Cysteine dioxygenases oxidize cysteine to cysteine sulfinic acid, and our target is one from a Nitrospinota bacterium. The site in question spans several strands and loops, including the regions around its D85–W89 and K164–Y170. The binder is a nanobody of 115 residues.

Target sequence: MYKKMDQFIKEVEILVKKAQDEFELTAKIAAFMNPILKNPFLLTKEQLLVKKNGFTLNRVHIATDESFSIGVGIWDVGQTTPIHDHGTWGVIGIYRGMEKEESFSNIGTRENGSMVKINPIGNRLAKPGDTFVCCTKDKDLHRVSCASDKPVIGIHVYGGDLAKIPRFKYDETSGEVTSFDTGWDFAKTFYKKQVY

Starting nanobody: QVQLQESGGGLVQAGGSLRLSCAASGSTVSKYSNTWYRQAPGKQREWVATMRGNGRLFYASSVEGRFTLSRDNAKNTVYLQMNSLKPEDTAVYYCNLVAPSRFYWGQGTQVTVSS

Folding the sequences together gives this model.
């Protein structure tokens, strides 16, 4: 019998309530995520819909006390995010396809606080079944793209309700910093196709 | 257990200044993101300003140049200095902390800017 999303949600609730250390918390979430990535019935048809333009982050769960949130991230072929931050920790599990993640450091403010210098610090190619911490309180700046000839689908767990966290995107050339205004996507108003 | 307490609100004339404080207990403000939101009567809550744990500052366009975030680590407190206040700044101001386990919210402090 496959582990269901509802079971994983309850496991994360317990882990978050007991958490004293972010590193331990995110490592445990990643470990508990591995079994659900093997479940071919994990996601609903609605959770697999993509919006017409840009990557999709469909809501799965927001904890009642807003301690964490879970979404389904879908990048269609050719899609990439801007360089952006999260303001919280995050754990990713790859369900289908392949993901390229480029990580960056923010090494300072230029003149006016709205521009920064960012440096690449690494990249990762992730495949189905892989789990990893994408973001910590100290390092949460990255760019994500689809690296397969089919859409990449990831299960994303974040501290807090990600839609309520002010997030920012960074222009690689100019260092300009602007709002990264991404709410949760829902099936109700999207121009859609089902992937997989 | 993390608790946040806002203070420093009040009535001020347009063009005046106020400094809001957000004092935290049970967690360290310098490690996490601290955010100010505001909500005017009949309107949705809007983002005002954010300080990341590493000290990086971000402001909504409507307040940039007029509002300044700072923190005092010894007092475990984040401050919002509000200058050149306008009647449009009238709202309840809320402090928020994004910690490893969840969001924490204060109860809010009223700012009223008279014309």
């Amino acid at each position: 019998m496959y582990k269901k999303m509802d079971q994983f949600i309850k496991e994360v609730e317990i882990l978050v309530k007991k958490a004293q250390d972010e590193f331990e918390l995110t490592a445990k979430i990643a470990a508990f995520m591995n079994p659900i990535l093997k479940n071919p019935f994990l996601l609903t048809k609605e959770q697999l819909l993509v919006k017409k333009n840009g990557f999709t982050l469909n809501r799965v769960h927001i904890a009642t006390d807003e301690s964490f949130s879970i979404g389904v991230g879908i990048w269609d072929v050719g899609q990439t995010t801007p360089i952006h931050d999260h303001g919280t920790w995050g754990v990713i599990g790859i369900y289908r396809g392949m993901e390229k993640e480029e990580s960056f450091s923010n090494i300072g403010t230029r003149e006016n606080g709205s521009m920064v210098k960012i440096n690449p610090i690494g990249n990762r190619l992730a495949k189905p079944g892989d789990t990893f911490v994408c973001c910590t309180k100290d390092k949460d700046l990255h760019r994500v793209s689809c690296a397969s000839d089919k859409p990449v689908i990831g299960i994303h767990v974040y501290g807090g309700d990600l839609a309520k966290i002010p997030r920012f995107k960074y222009d690689e050339t100019s260092g300009e910093v602007t709002s990264f205004d991404t709410g949760w996507d829902f099936a109700k108003t999207f121009y859609k196709k089902q992937v997989y | 257990q993390v608790q946040l307490q806002e203070s420093g609100g009040g009535l001020v004339q347009a063009g005046g200044s106020l400094r809001l404080s957000c004092a935290a207990s049970g967690s360290t403000v310098s490690k996490y993101s601290n955010t100010w939101y505001r909500q005017a009567p009949g309107k949705q809550r809007e983002w005002v300003a954010t300080m990341r744990g590493n000290g990086r500052l971000f402001y909504a366009s409507s307040v940039e140049g007029r509002f300044t975030l700072s923190r005092d680590n010894a007092k475990n407190t984040v401050y919002l200095q509000m200058n050149s206040l306008k009647p449009e700044d009238t709202a309840v101001y809320y402090c928020n902390l994004v910690a490893p386990s969840r969001f924490y919210w204060g109860q809010g402090t009223q700012v009223t800017v008279s014309s």

Numbering runs sequentially along each chain and follows no antibody scheme. Nothing here is measured in the lab: structures and outcomes alike come from a prediction model. Every mutation is in the binder, and each mutant is built on and compared with the current lead, the best design so far. We begin with the starting nanobody, which the model cannot place on the target with confidence.

## Mutant 1: F58V

With F58V introduced in CDR2, the predicted affinity for the target falls. An aromatic ring gives way to a small, branched side chain. Neither version docks reliably, so we have no contacts to explain the drop.

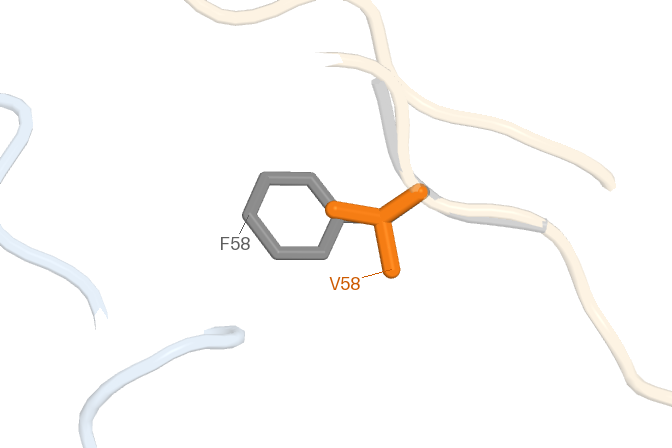
F58V with the old binder laid onto the new pose, in the close-up colours of gray for the old side chain, orange for the new and blue for target residues, though none is near enough to draw here. Throughout, dashed lines are the polar contacts of just the one model drawn; a bond that most other predictions lack is treated as absent in the text.

## Mutant 2: L57F

The binder with L57F should bind less avidly than the current lead. This CDR2 position stays hydrophobic but becomes bulkier. The pose remains uncertain, and so does the cause.

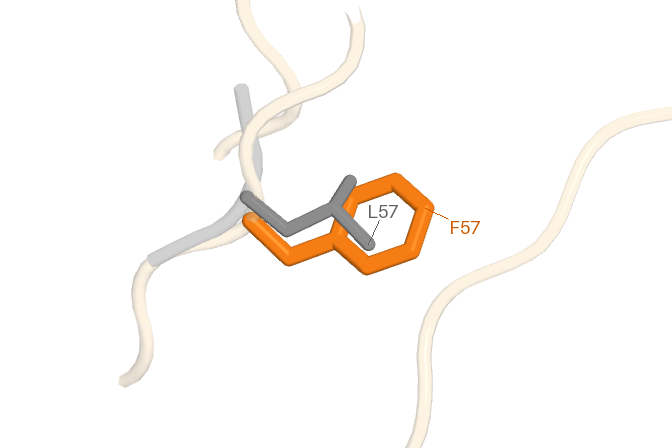
L57F, with no target residue close enough to draw.

## Mutant 3: R56K

If you make R56K in CDR2, predicted binding goes down. Lysine keeps the positive charge but offers fewer hydrogen-bond donors than arginine. Without a dependable pose, we cannot tell whether that matters.

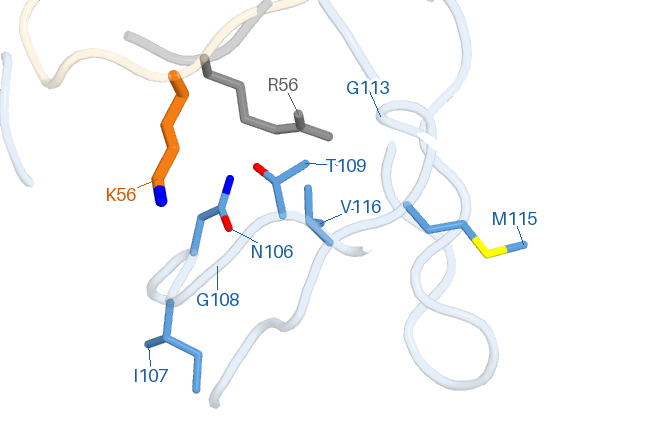
R56K with nearby target residues, including N106, T109 and V116.

## Mutant 4: R52M and R56F

With R52M and R56F introduced together, the computed affinity falls. Both replace a CDR2 arginine with a hydrophobic residue. The binding mode is still unresolved, and we cannot divide the blame between them.

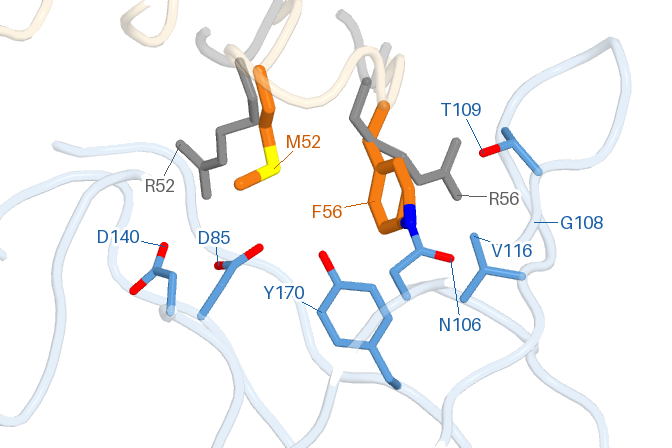
R52M and R56F with target residues including D85, N106, D140 and Y170.

## Mutant 5: F58K

The F58K binder is expected to bind less avidly than the current lead. A flexible, charged side chain replaces the ring, and again there is no trustworthy interface to interpret.

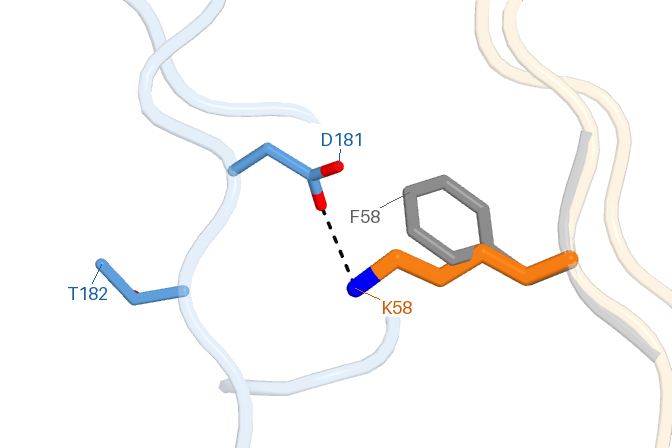
F58K near target D181 and T182, with the old binder laid onto the new pose.

## Mutant 6: F58V and P100L

If you combine F58V with P100L in CDR3, predicted binding goes down. Removing proline generally loosens a loop, but this mutant has no settled pose either. F58V is unfavorable alone, so we learn little about P100L.

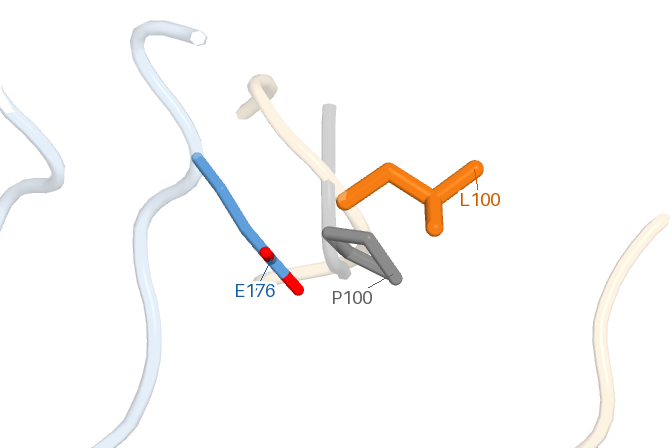
P100L near target E176, with the old binder laid onto the new pose.

## Mutant 7: R56L and F58V

With R56L and F58V introduced, the predicted affinity rises sharply. A confident pose now appears, with binder L56 resting against target Y170 and binder V58 against target F168. Aliphatic side chains suit these aromatic partners because they bury nonpolar surface without burying a charge.

Compare mutant 1, where F58V alone is unfavorable: adding R56L makes the difference. We have not seen R56L alone, however, so the gain may require both. The double mutant becomes the current lead.

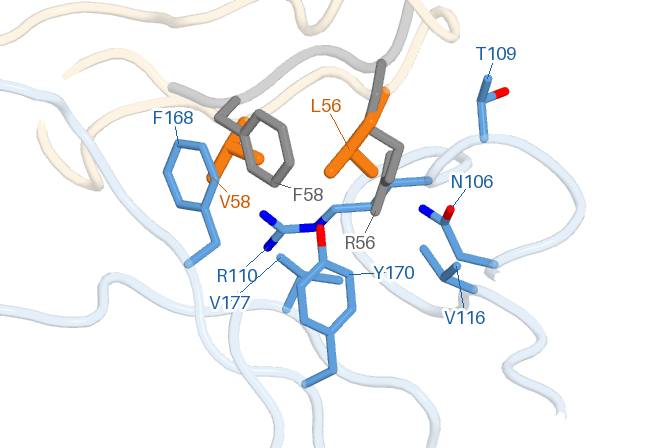
R56L and F58V with target residues including V116, F168, Y170 and V177.

## Mutant 8: N54K and G55I

The binder with N54K and G55I, both in CDR2, should bind less avidly than the current lead. Binder N54 hydrogen-bonds to target N106, whereas K54 finds no steady partner. Binder G55 only grazes target T109, while I55 lies against target G108 and makes a backbone hydrogen bond to T109.

Further contacts appear, from binder L56, E64 and V98 to target F168, S114 and I165 respectively. Added contacts evidently do not guarantee improvement. The lost N54 bond or strain from replacing glycine could be responsible, but this pair cannot tell us which.

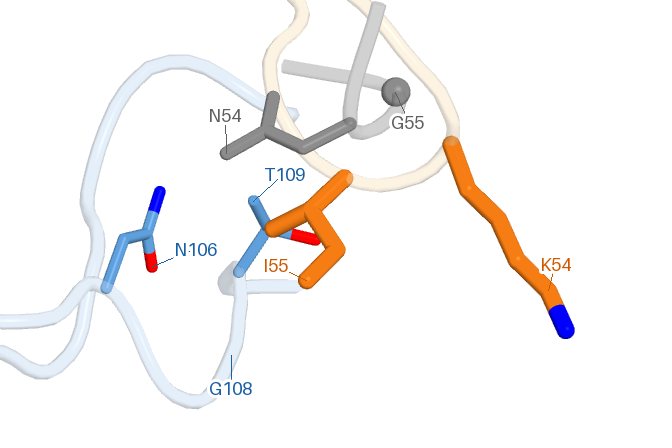
N54K and G55I beside target N106, G108 and T109.

## Mutant 9: V58Y

If you make V58Y, predicted binding goes down steeply. Valine sits against target F168, but with tyrosine the model can no longer place the binder confidently. The likely reading is that this pose has too little room for a ring at position 58. We keep valine.

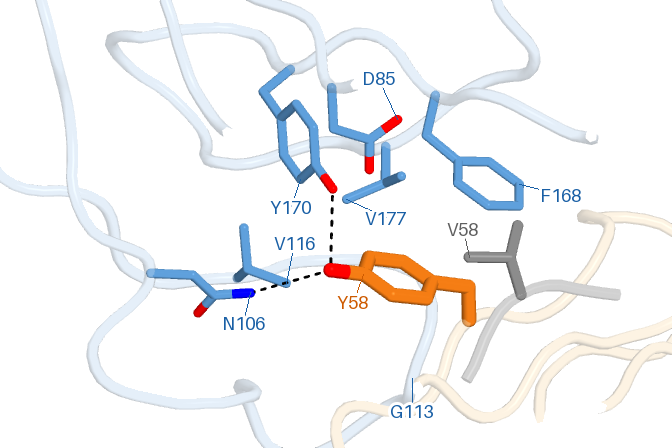
V58Y with target residues including V116, F168, Y170 and V177.

## Mutant 10: V98F

With V98F introduced in CDR3, the computed affinity rises. Valine only brushes target G87, T88 and I165. Phenylalanine packs against these and reaches target G160 too. Glycines leave backbone exposed for a flat ring to lie on, so the larger residue plausibly fills space that valine leaves empty.

The interface also adjusts elsewhere. Binder L56 gains target V177, P100 gains target T88, and S101 hydrogen-bonds to the backbone of target S67. Hydrogen bonds are lost from binder Y37 to the target K164 backbone, from N54 to target N106, and from the P100 backbone to target W89. V98F joins the current lead.

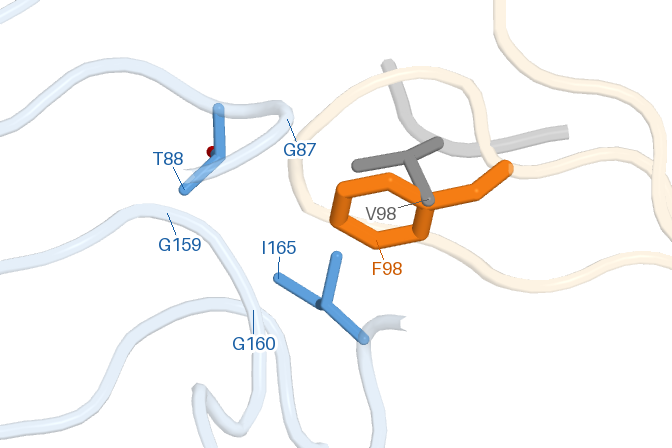
V98F among target G87, T88, G159, G160 and I165.

## Mutant 11: L56D

The L56D binder should bind far less avidly than the current lead. Leucine nestles against target Y170 and V177, and aspartate leaves the pose undetermined. A short carboxylate is costly to strip of water, which probably makes it a poor partner for this nonpolar patch.

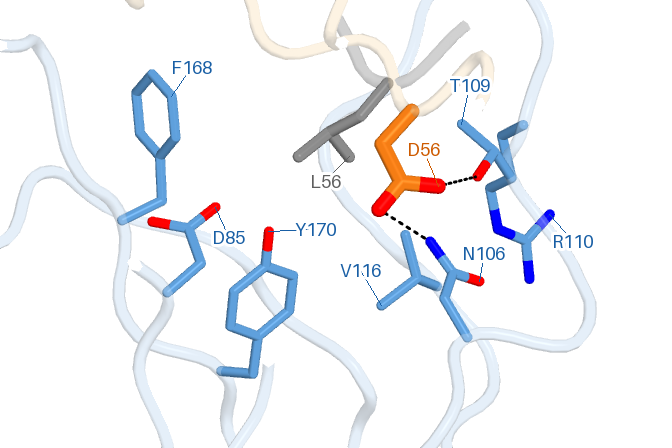
L56D with target residues including N106, V116, F168 and Y170.

## Mutant 12: S101Q

If you make S101Q in CDR3, predicted binding stays about the same. Serine touches target S67 and hydrogen-bonds to its backbone. Glutamine gives up the bond, keeps the touch and extends to target V16. The loss and gain may cancel, and the current lead retains serine.

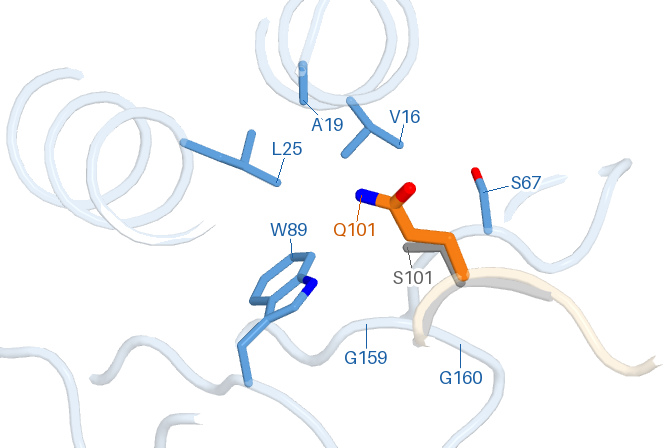
S101Q with target residues including V16, S67 and W89.

## Mutant 13: T50R and L57F

With T50R and L57F introduced in CDR2, the predicted affinity falls sharply. Binder T50 leans on target F168. Arginine keeps that contact and adds contact with target G87, a salt bridge to D85 and a hydrogen bond to the P166 backbone. Binder F57 loses leucine's faint touch on target S114.

But the pose shifts. Binder R52 leaves target P166 and F168 and forms a salt bridge with D140. Binder L56 trades target V177 for N106, and F98 picks up target G159. Perhaps R50 displaces R52 from a better arrangement, though L57F, unfavorable in mutant 2, may share the blame.

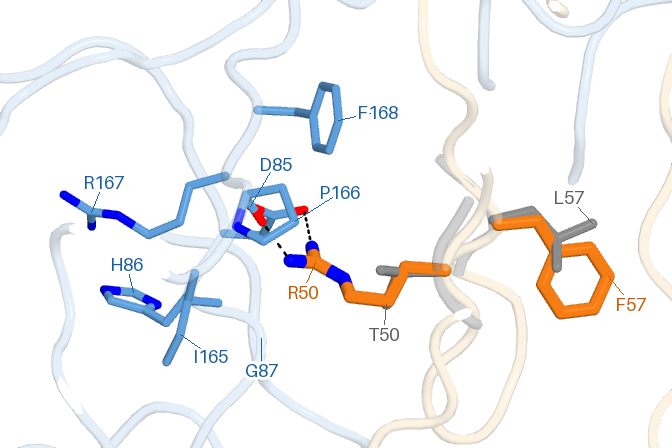
T50R and L57F with target residues including D85, G87, P166 and F168, the old binder laid onto the new pose.

## Mutant 14: R52E

The binder with R52E is expected to bind far less avidly than the current lead. Binder R52 forms a salt bridge with target D85, hydrogen-bonds to the P166 backbone and lies against F168. With glutamate, no reliable pose survives. Charge reversal is a natural explanation: glutamate would repel D85 and cannot donate a hydrogen bond to a backbone carbonyl.

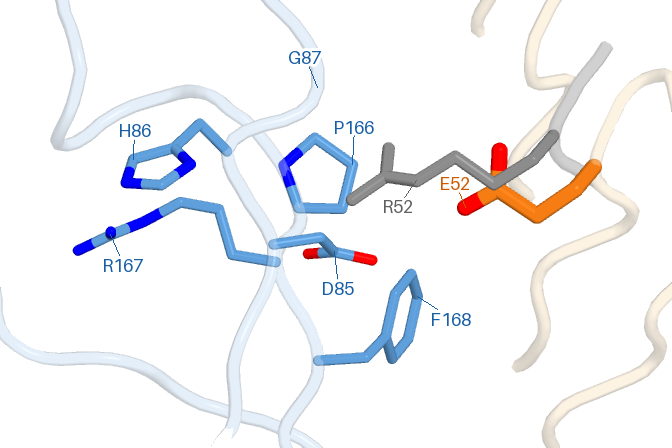
R52E with target residues including D85, P166 and F168.

## Mutant 15: F103L

If you make F103L in CDR3, predicted binding goes down. The ring rests on target K164 and I165, while leucine makes no lasting contact. Binder P100 also loses target T88, although binder T35 and V58 gain target P166 and V177 respectively. The lost packing may contribute to the drop, and the mutation is not kept.

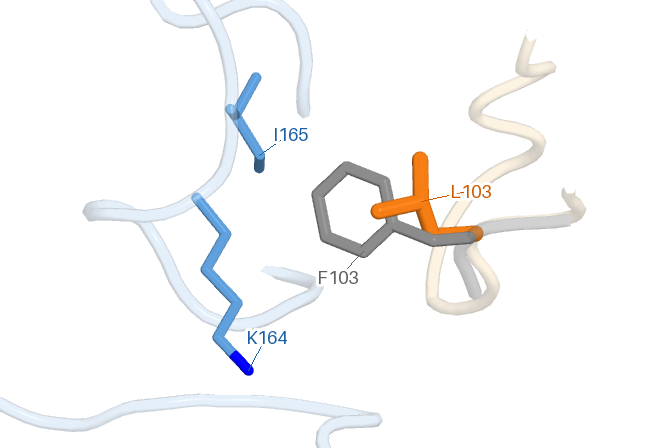
F103L beside target K164 and I165.

## Mutant 16: L57I and F103S

With L57I and F103S introduced, the computed affinity rises. Binder L57 just skims target S114, and I57 skims both S114 and T109. Serine at 103 loses the ring's contacts with target K164 and I165, and binder L56 loses target V177.

These contacts do not explain the gain, and neither mutation is tested alone. Notice that the F103 ring is dispensable here, so lost packing is at best a partial account of mutant 15. Both mutations enter the current lead.

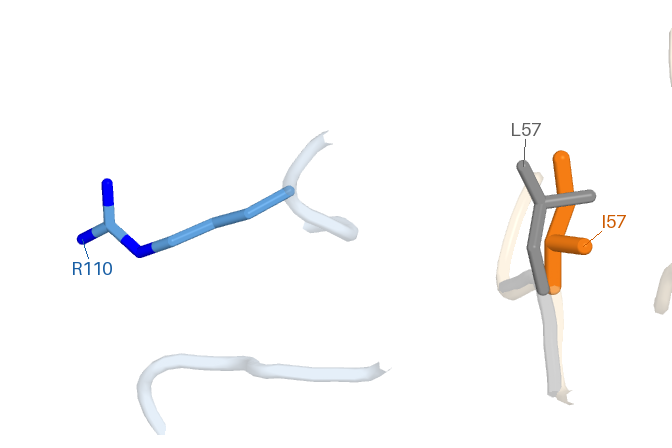
L57I near target R110.

## Mutant 17: S33D and G53T

The binder with S33D in CDR1 and G53T in CDR2 should bind about as avidly as the current lead. Neither original residue holds a steady contact. D33 now forms a salt bridge with target K137, which T53 lightly touches.

Binder T35 gains target P166, and binder L56 and V58 gain target V177. Meanwhile, binder F98 loses target T88 and G160, and S101 loses a hydrogen bond to target W89. The gains and losses appear to balance, so the current lead stands.

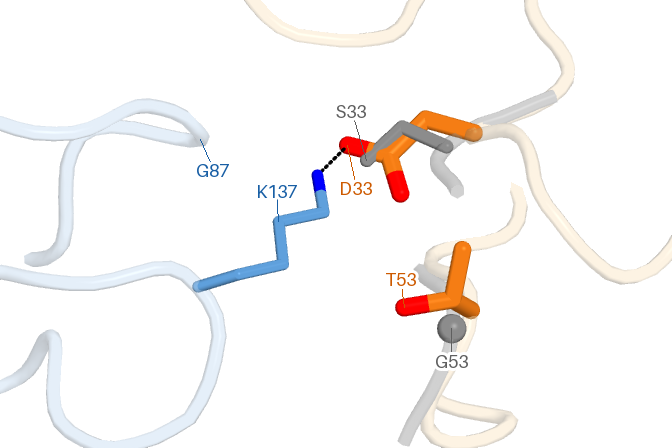
S33D and G53T with target G87 and K137.

## What this target wants

The best design is mutant 16, carrying R56L, L57I, F58V, V98F and F103S. It has a confidently modelled interface and is predicted to bind far better than the starting nanobody.

Final sequence: QVQLQESGGGLVQAGGSLRLSCAASGSTVSKYSNTWYRQAPGKQREWVATMRGNGLIVYASSVEGRFTLSRDNAKNTVYLQMNSLKPEDTAVYYCNLFAPSRSYWGQGTQVTVSS

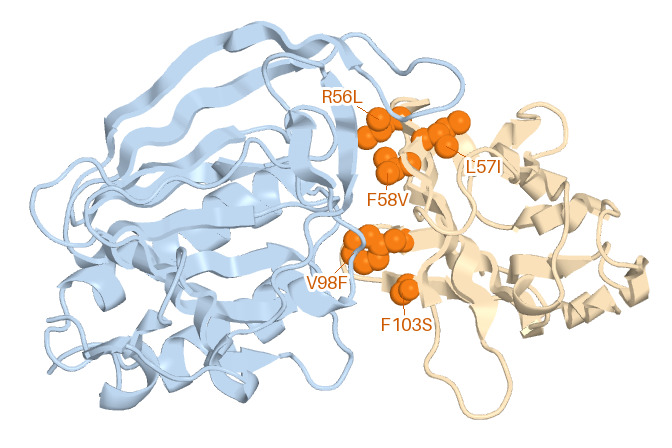
The final complex, with the target pale blue, the binder pale orange and side chains that differ from the start as orange spheres.

The predictions favor a nonpolar cover over target F168 and Y170. Binder W47 in the framework, together with T50, R52 and V58, gathers around F168, with W47 also on target P166, while binder L56 covers Y170. Leucine at 56 and a compact valine at 58 work as a pair. Beside them, the predictions favor arginine at 52, whose positive charge and hydrogen-bond donors meet target D85 and the P166 backbone.

In CDR3, they favor an aromatic ring at 98 against target T88, G160 and I165, with binder P100 also on T88. Binder S101 hydrogen-bonds to target W89 and the S67 backbone, though glutamine does about as well there. I57 and S103 are supported only in combination.

The predictions argue against an acidic residue at binder position 52 or 56, a bulky ring at 58, and the pairing of R50 with F57. They also caution against adding a salt bridge when it comes at the expense of the packing already in place.